# Designing a minibinder against a Methylobacterium DUF1488 protein

A histidine, set among prolines and aspartates in a loop near the start of the chain, marks the site considered here. The target is a DUF1488 domain-containing protein from Methylobacterium, possibly a single domain of it, and the binder is a helical miniprotein of 94 residues.

Target sequence: MPKHLCIDPHDPYAQHEVLVEFERDGSGLRLVAVIDGYDDDILGDLVEAQREDLRREIADADCPLADPIPMPPNHGTTSSLAPR

Starting binder: SAFIVLQAHSEFAFERRKAKAALKELKKKGGDPEVIKMFEGIIERMKVIKNQLYEAFLEMKKNGESKELIETFRRANARAEFLTESYKELLANQ

Structure prediction before any mutation:
Amino acid sequence: MPKHLCIDPHDPYAQHEVLVEFERDGSGLRLVAVIDGYDDDILGDLVEAQREDLRREIADADCPLADPIPMPPNHGTTSSLAPR
Amino acid sequence: SAFIVLQAHSEFAFERRKAKAALKELKKKGGDPEVIKMFEGIIERMKVIKNQLYEAFLEMKKNGESKELIETFRRANARAEFLTESYKELLANQ
């Protein structure tokens, strides 16, 4: 089962991560489980926008980097969350 | 502002996770089935309100604040506070 550590969609400060279990399904990603710090599967607790953020985060990790650019100036800027 | 709504959503989402963890421990220790059923009901209602808070955030981010959205947020947030108090009261009576 492919797994990826993602920013917790409920954390606008990007201080927590979740372990996302997923499958590739043709050209798409199917989320199977989202395991939080309490070891609970929270996939059913996410709205679709939050699920899309996880899919995008996983897909971006698979994309070749356009340039070897320095990391963003703050943690979690690759998510669409509002600033702290 | 939209960020205040996002913060409220975040705090309540993590509160619900604490409630789920507490229920897990109660089930593990063989808690009263009626209390467990009530607890599960509260957690399910928390999910609905949690999602309403996030939808209010998305709407405010997309379309800006309106009186209607602010009132929607205030109503949902009051329900979130009630549900938080409810599960904590139920837990305290164990």

All structures and outcomes below are model predictions, and none has been tested experimentally. Each step changes the binder and compares the variant with the template, the best design so far. The first template is the starting binder, which the model cannot place reliably on the target.

## Leucine 6 to tryptophan, phenylalanine 14 to lysine, lysine 24 to asparagine

These first-helix residues have no assignable contacts at the outset. Carrying the changes, the binder forms a weaker predicted interaction than the template does. Its placement remains uncertain, so no contact explains the decline.

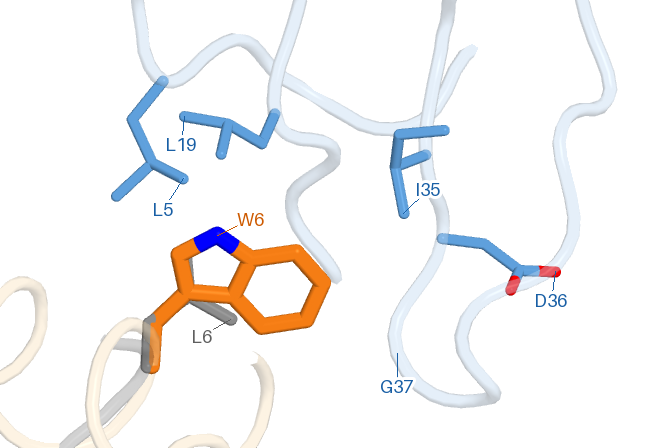
Leucine 6 to tryptophan near target Leu5, Leu19 and Ile35, with the old binder laid onto the new pose, the old side chain gray, the new one orange and target residues blue. Each close-up shows one of several predicted models, with close polar atoms joined by dashes; only those that persist from model to model count as bonds in the text.

## Histidine 9 to phenylalanine, phenylalanine 14 to glutamine, arginine 17 to aspartate

These positions, also in the first helix, likewise lack known partners. Next to the template, the variant is predicted to bind worse. It too has no reliable placement, although trading a positive charge for a negative one plausibly suits this acidic target poorly.

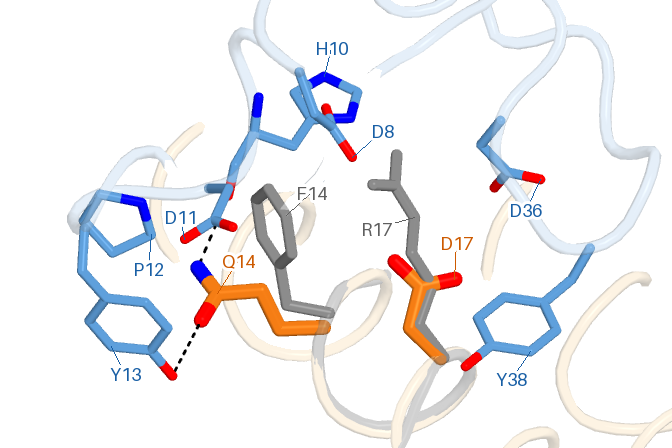
Arginine 17 to aspartate and phenylalanine 14 to glutamine near target Asp8, His10 and Asp36, with the old binder laid onto the new pose.

## Phenylalanine 3 to tyrosine, glutamine 7 to aspartate, tyrosine 87 to phenylalanine

Binder Phe3 and Gln7 lie in the first helix and Tyr87 in the third, all without defined contacts. Under these changes, the predicted interface becomes much stronger, and the variant becomes the template.

A defined pose emerges. Binder Tyr3 rests against target Leu81, Asp7 hydrogen-bonds to target Tyr13, and Phe87 has no lasting partner. The new contacts may anchor the start of the helix, but no single change can take the credit.

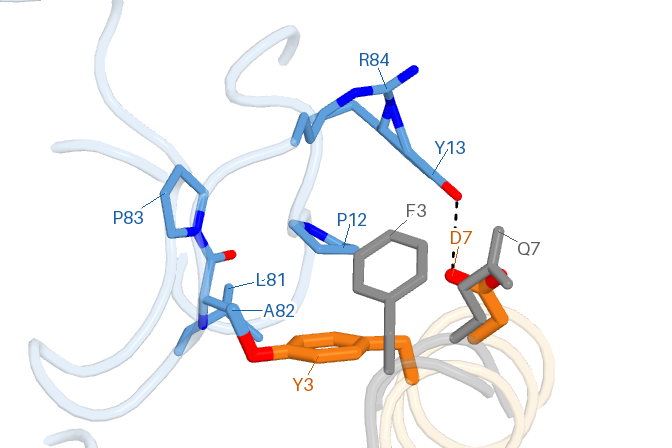
Phenylalanine 3 to tyrosine and glutamine 7 to aspartate beside target Tyr13 and Leu81.

## Serine 10 to alanine, arginine 45 to glutamate

Binder Ser10 hydrogen-bonds to the backbone of target His10 and touches target Pro12, while binder Arg45, in the second helix, makes no persistent contact. With both changes, the computed interaction is stronger than the template's, and both are kept.

Ala10 retains only the proline contact, Glu45 has no partner, and binder Lys47 loses touch with target Asp45. The contacts do not explain the gain, though alanine's preference for helices may contribute.

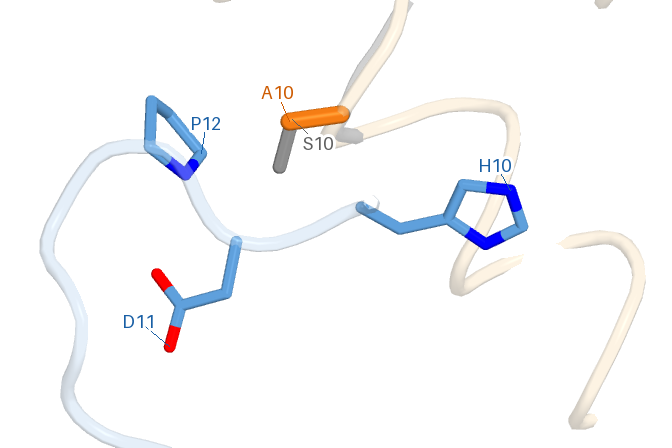
Serine 10 to alanine beside target His10, Asp11 and Pro12.

## Lysine 50 to methionine

From the second helix, binder Lys50 lies against target His10 and hydrogen-bonds to the backbone of target Asp45. The methionine variant is predicted to bind better than the template and replaces it.

Met50 gives up the hydrogen bond but packs against both target residues, and binder Lys47 regains its contact with target Asp45. A flexible, uncharged side chain probably fits here without the cost of partly burying a charge.

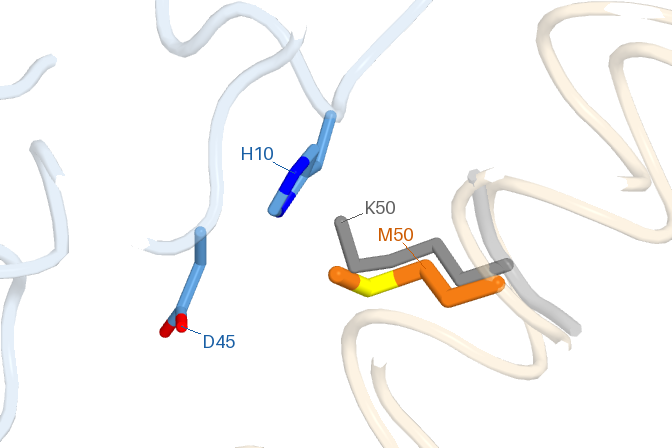
Lysine 50 to methionine beside target His10 and Asp45.

## Arginine 17 to aspartate

Binder Arg17 forms salt bridges with target Asp8 and Asp36, hydrogen-bonds to His10, and lies against His10, Asp36 and Tyr38. Under this change alone, the modelled interface becomes far weaker, and the template stays.

The model can no longer settle on a pose. Aspartate is presumably too short to reach these partners and is repelled by the acidic ones.

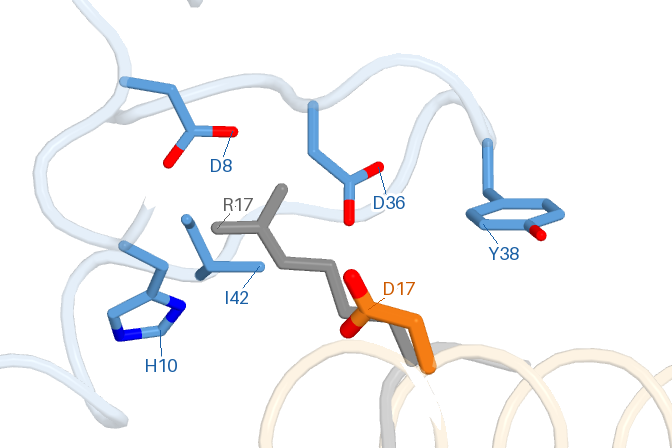
Arginine 17 to aspartate near target Asp8, His10 and Asp36, with the variant laid onto the earlier pose.

## Aspartate 7 to phenylalanine, arginine 17 to tryptophan, lysine 18 to leucine

Binder Asp7 bonds to target Tyr13, Arg17 bridges target Asp8 and Asp36, and Lys18 grazes target Tyr38. Carrying these changes, the binder has a far weaker predicted interaction than the template.

No dependable pose survives. Hydrophobic bulk apparently cannot stand in for the polar contacts, although the three effects are inseparable.

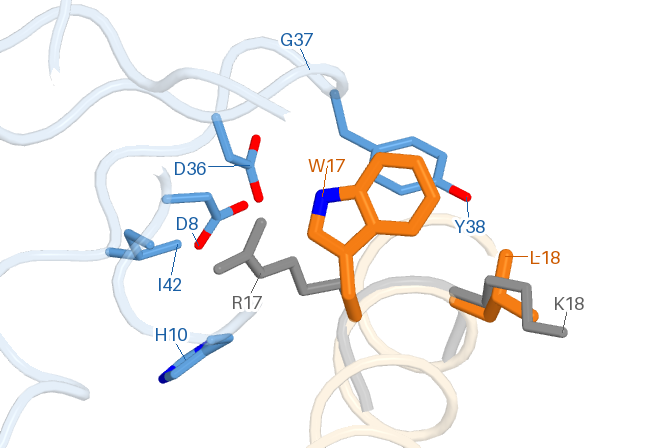
Arginine 17 to tryptophan and lysine 18 to leucine near target Asp8, Asp36 and Tyr38, with the variant laid onto the earlier pose.

## Phenylalanine 14 to leucine, arginine 17 to leucine

Binder Phe14 packs against target His10 and Asp11, one helical turn from Arg17 and its salt bridges. Next to the template, the double variant is expected to bind far worse.

The binder shifts, bringing Leu14 onto target Tyr13 and Leu17 onto target Asp11. Binder Lys20 now pairs with target Asp36, but Leu6, Asp7 and His9 lose their contacts. Arginine's network may be what holds the helix in register.

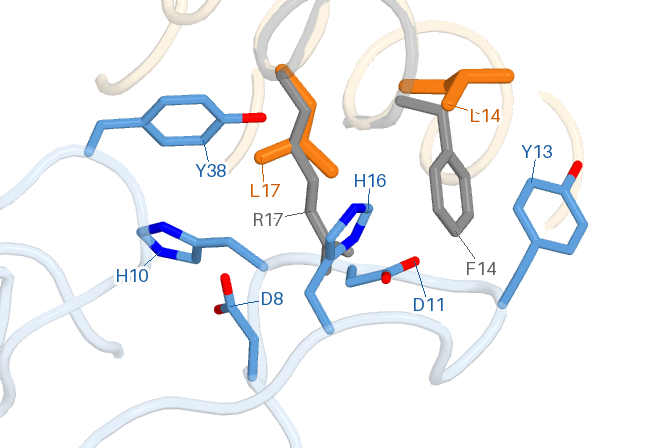
Arginine 17 to leucine and phenylalanine 14 to leucine near target Asp11 and Tyr13, with the old binder laid onto the new pose.

## Lysine 18 to proline, lysine 47 to arginine

Binder Lys18 only brushes target Tyr38, while Lys47 hydrogen-bonds to the backbone of target Gly44 and touches Asp45. Under these changes, the predicted interface becomes neither appreciably stronger nor weaker, so the template is retained.

Pro18 packs against target Tyr38, and Arg47 keeps the Asp45 contact without the hydrogen bond. A small gain and a small loss may cancel.

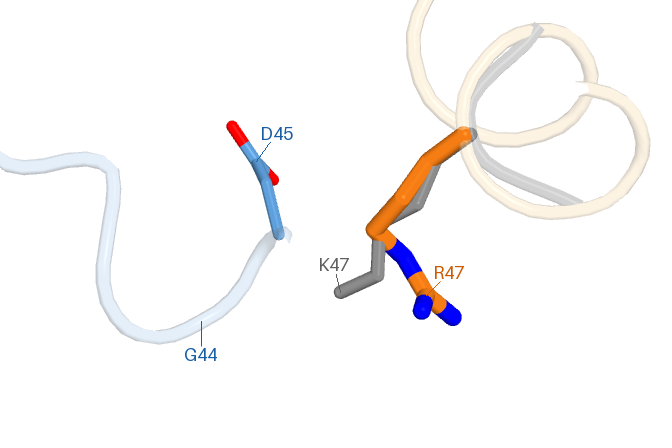
Lysine 47 to arginine beside target Gly44 and Asp45.

## Arginine 17 to asparagine, alanine 21 to tryptophan, tyrosine 54 to histidine

Binder Arg17 engages the aspartate pair, Ala21 touches target Tyr38, and Tyr54 covers target Val47 and Gln50. With these replacements, the computed interaction falls far below the template's.

In a shifted pose, Asn17 hydrogen-bonds to target Asp8 and touches His10, Trp21 meets target His16 and Gly37, and His54 keeps only target Val47. Binder Asp7 loses its hydrogen bond. A neutral amide seems a poor substitute for arginine's salt bridges, though the other changes may also matter.

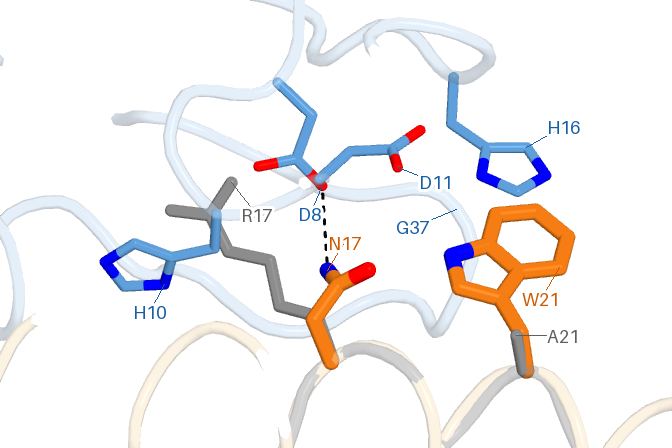
Arginine 17 to asparagine and alanine 21 to tryptophan near target Asp8, His10 and His16, with the old binder laid onto the new pose.

## Leucine 6 to phenylalanine, alanine 13 to leucine, tyrosine 54 to aspartate

Binder Leu6 rests on target Pro12, Ala13 on target His10, and Tyr54 on target Val47 and Gln50. Next to the template, this variant is predicted to bind far worse.

Its position becomes uncertain. The larger residues may crowd the histidine loop, while Asp54 replaces a broad packing surface with a negative charge near an acidic target.

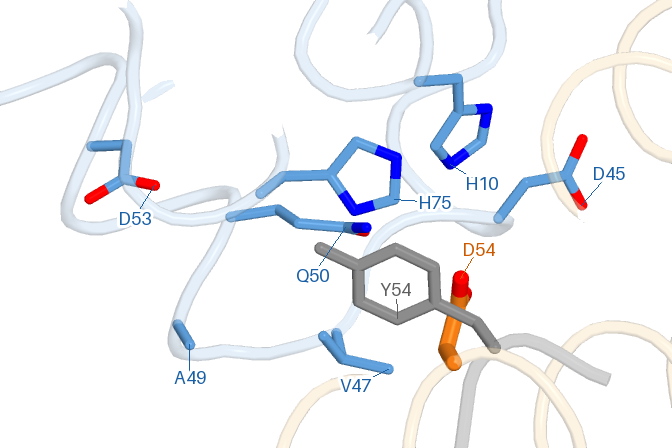
Tyrosine 54 to aspartate near target Val47, Gln50 and Asp53.

## Histidine 9 to tryptophan, lysine 20 to arginine

Binder His9 contacts target His10, and Lys20 forms a salt bridge with target Asp45. Under the two changes, the modelled interface becomes much weaker.

The binder moves, with Trp9 reaching target Pro12 and Arg20 pairing with target Asp36 and Asp40 while touching Tyr38. Binder Leu6, Asp7 and Ala13 lose their former partners, and the new salt bridges apparently do not make up for the displacement.

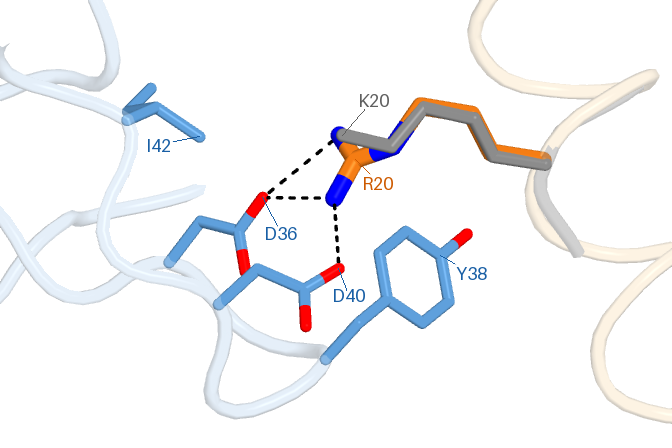
Lysine 20 to arginine near target Asp36, Tyr38 and Asp40, with the old binder laid onto the new pose.

## Alanine 13 to glutamine

Binder Ala13 sets its methyl group against target His10. Carrying glutamine instead, the binder forms a far weaker predicted interaction than the template.

The pose is no longer well defined. This isolated change suggests there is little room beside the histidine, which also fits the earlier variant containing Leu13.

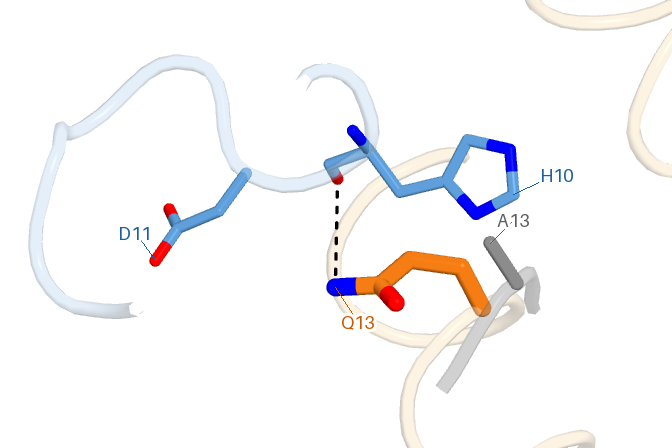
Alanine 13 to glutamine beside target His10 and Asp11.

## Arginine 17 to asparagine, tyrosine 54 to histidine

Binder Arg17 holds target Asp8 and Asp36, and Tyr54 packs on target Val47 and Gln50. Next to the template, the variant is computed to bind far worse.

No placement is convincing. This pair is therefore damaging even without the earlier Trp21, probably in part because the salt bridges are gone.

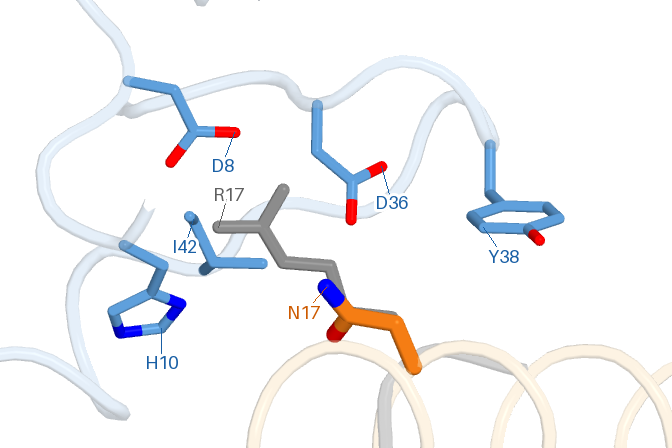
Arginine 17 to asparagine near target Asp8, His10 and Asp36, with the variant laid onto the earlier pose.

## Arginine 16 to glutamine, alanine 21 to leucine, lysine 47 to methionine

Binder Arg16 pairs with target Asp45, Ala21 touches target Tyr38, and Lys47 contacts target Gly44 and Asp45. Under these changes, the predicted interface weakens greatly.

The model cannot position the variant with confidence. Removing two positive charges around target Asp45 is a likely cause, and crowding by Leu21 may add to it.

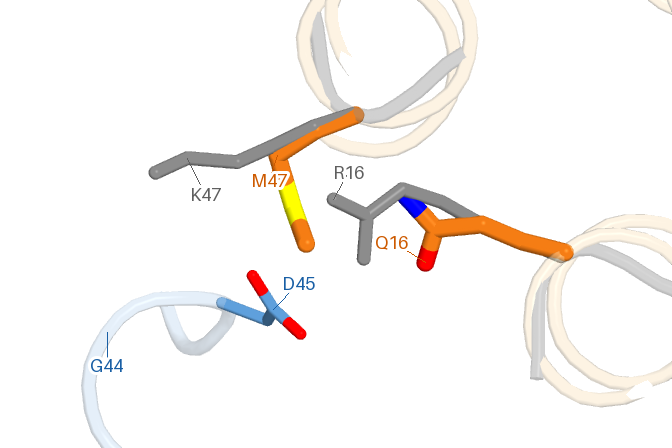
Lysine 47 to methionine and arginine 16 to glutamine near target Gly44 and Asp45, with the variant laid onto the earlier pose.

## Arginine 16 to serine, lysine 18 to leucine, lysine 24 to glutamine

Binder Arg16 and Lys24 form salt bridges with target Asp45 and Asp40 respectively, and Lys18 skims target Tyr38. With these changes, the expected interaction is far weaker than the template's.

The pose becomes unresolved. Three positive charges disappear together, which plausibly removes much of the attraction to the acidic surface.

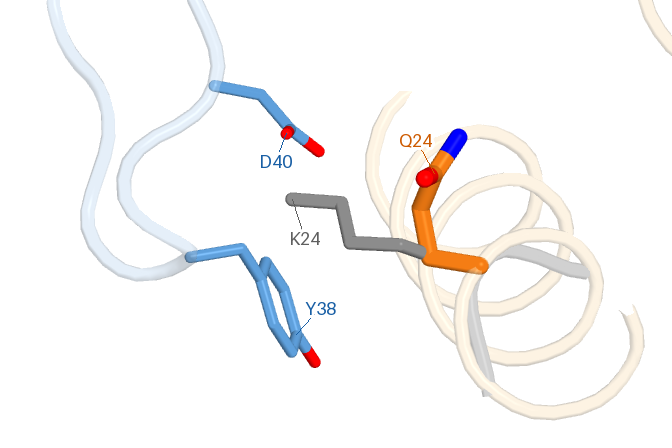
Lysine 24 to glutamine near target Tyr38 and Asp40, with the variant laid onto the earlier pose.

## Lysine 18 to proline, glutamate 55 to leucine, threonine 72 to glutamate

Binder Lys18 and Glu55 make only glancing contact with target Tyr38 and Val47 respectively, and Thr72, in the third helix, has no regular partner. The variant is predicted to bind better than the template and takes its place.

Pro18 packs against target Tyr38 and Leu55 against target Val47, while Glu72 stays unengaged. Binder Lys20 gains a salt bridge with target Asp40. Leucine is a natural partner for valine, and Pro18 earlier brought no net gain alongside Arg47, but no variant isolates the cause.

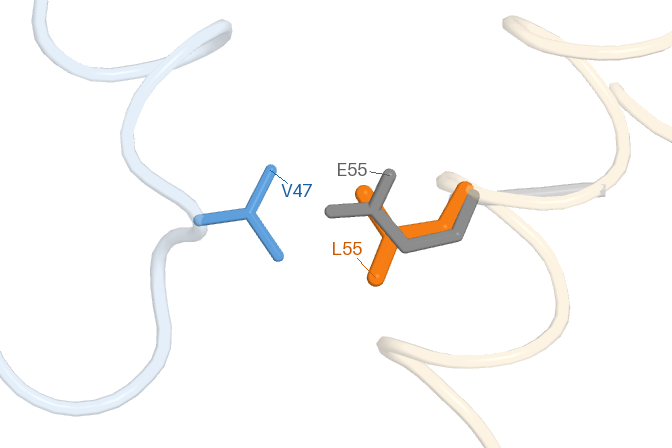
Glutamate 55 to leucine beside target Val47, with the old binder laid onto the new pose.

## Glutamate 15 to aspartate, leucine 53 to aspartate

Neither binder Glu15, in the first helix, nor Leu53, in the second, touches the target consistently. Under these changes, the computed interface becomes far weaker.

The binder loses its defined placement, which the contacts cannot explain. Aspartate favors helices poorly, and losing Leu53 may disturb the binder's own packing.

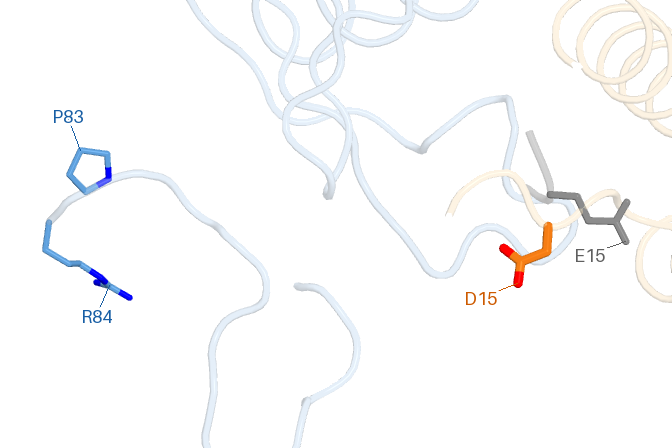
Glutamate 15 to aspartate, shown with target Pro83 and Arg84.

## Phenylalanine 14 to asparagine, arginine 17 to glutamate

Binder Phe14 now covers target His10, Asp11 and His16, while Arg17 retains its network. Carrying both changes, the binder forms a far weaker predicted interaction than the template.

The pose shifts, Asn14 scarcely reaches target His10, and binder Met50 leaves target Asp45. Glu17 touches target Tyr38 but sits close to Asp36, Asp40 and Asp45, so repulsion probably compounds the lost aromatic packing.

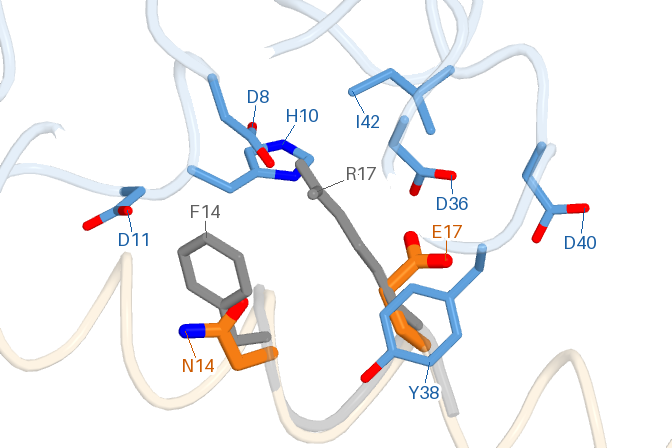
Arginine 17 to glutamate and phenylalanine 14 to asparagine near target His10, Asp36 and Asp40.

## What the target wants from a binder

The best design is the template established by introducing Pro18, Leu55 and Glu72. It also carries Tyr3, Asp7, Ala10, Glu45, Met50 and Phe87. It is predicted to bind far better than the starting binder, with a confidently modelled interface.

Final binder: SAYIVLDAHAEFAFERRPAKAALKELKKKGGDPEVIKMFEGIIEEMKVIMNQLYLAFLEMKKNGESKELIEEFRRANARAEFLTESFKELLANQ

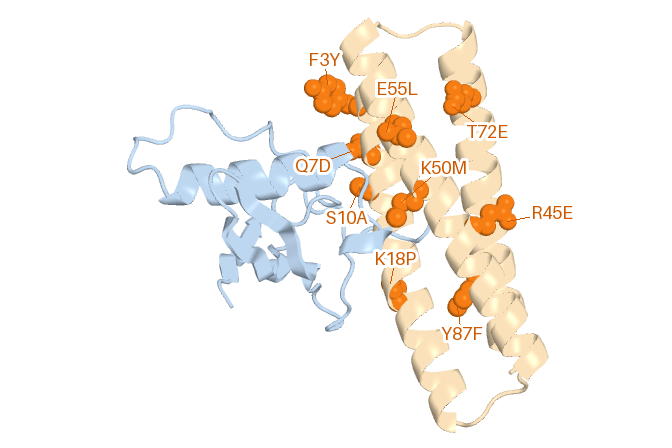
The whole final complex, with the target pale blue, the binder pale orange and side chains that differ from the start as orange spheres.

The predictions favor a first helix that presents positive charges to the target's aspartates. Binder Arg17 is the clearest requirement, reaching target Asp8, Asp36, His10 and Tyr38, and every variant lacking it fares worse. Binder Arg16, Lys20 and Lys24 extend the pairing to target Asp45 and Asp40, although they are only changed in combination.

Around target His10 and Pro12, the predictions favor a close fit: a small residue at binder position 13 and methionine at 50, each supported by a single change, together with Leu6, His9, Ala10 and the aromatic Phe14. Binder Asp7 supplies a hydrogen bond to target Tyr13, and the compact Pro18 and Ala21 meet target Tyr38. In the second helix, Lys47 bonds to the backbone of target Gly44, while Tyr54 and Leu55 offer nonpolar surface to target Val47.

The predictions disfavor neutral or acidic replacements in the positively charged stripe, added bulk against the histidine loop, and aspartates at helical positions that may support the binder's own fold.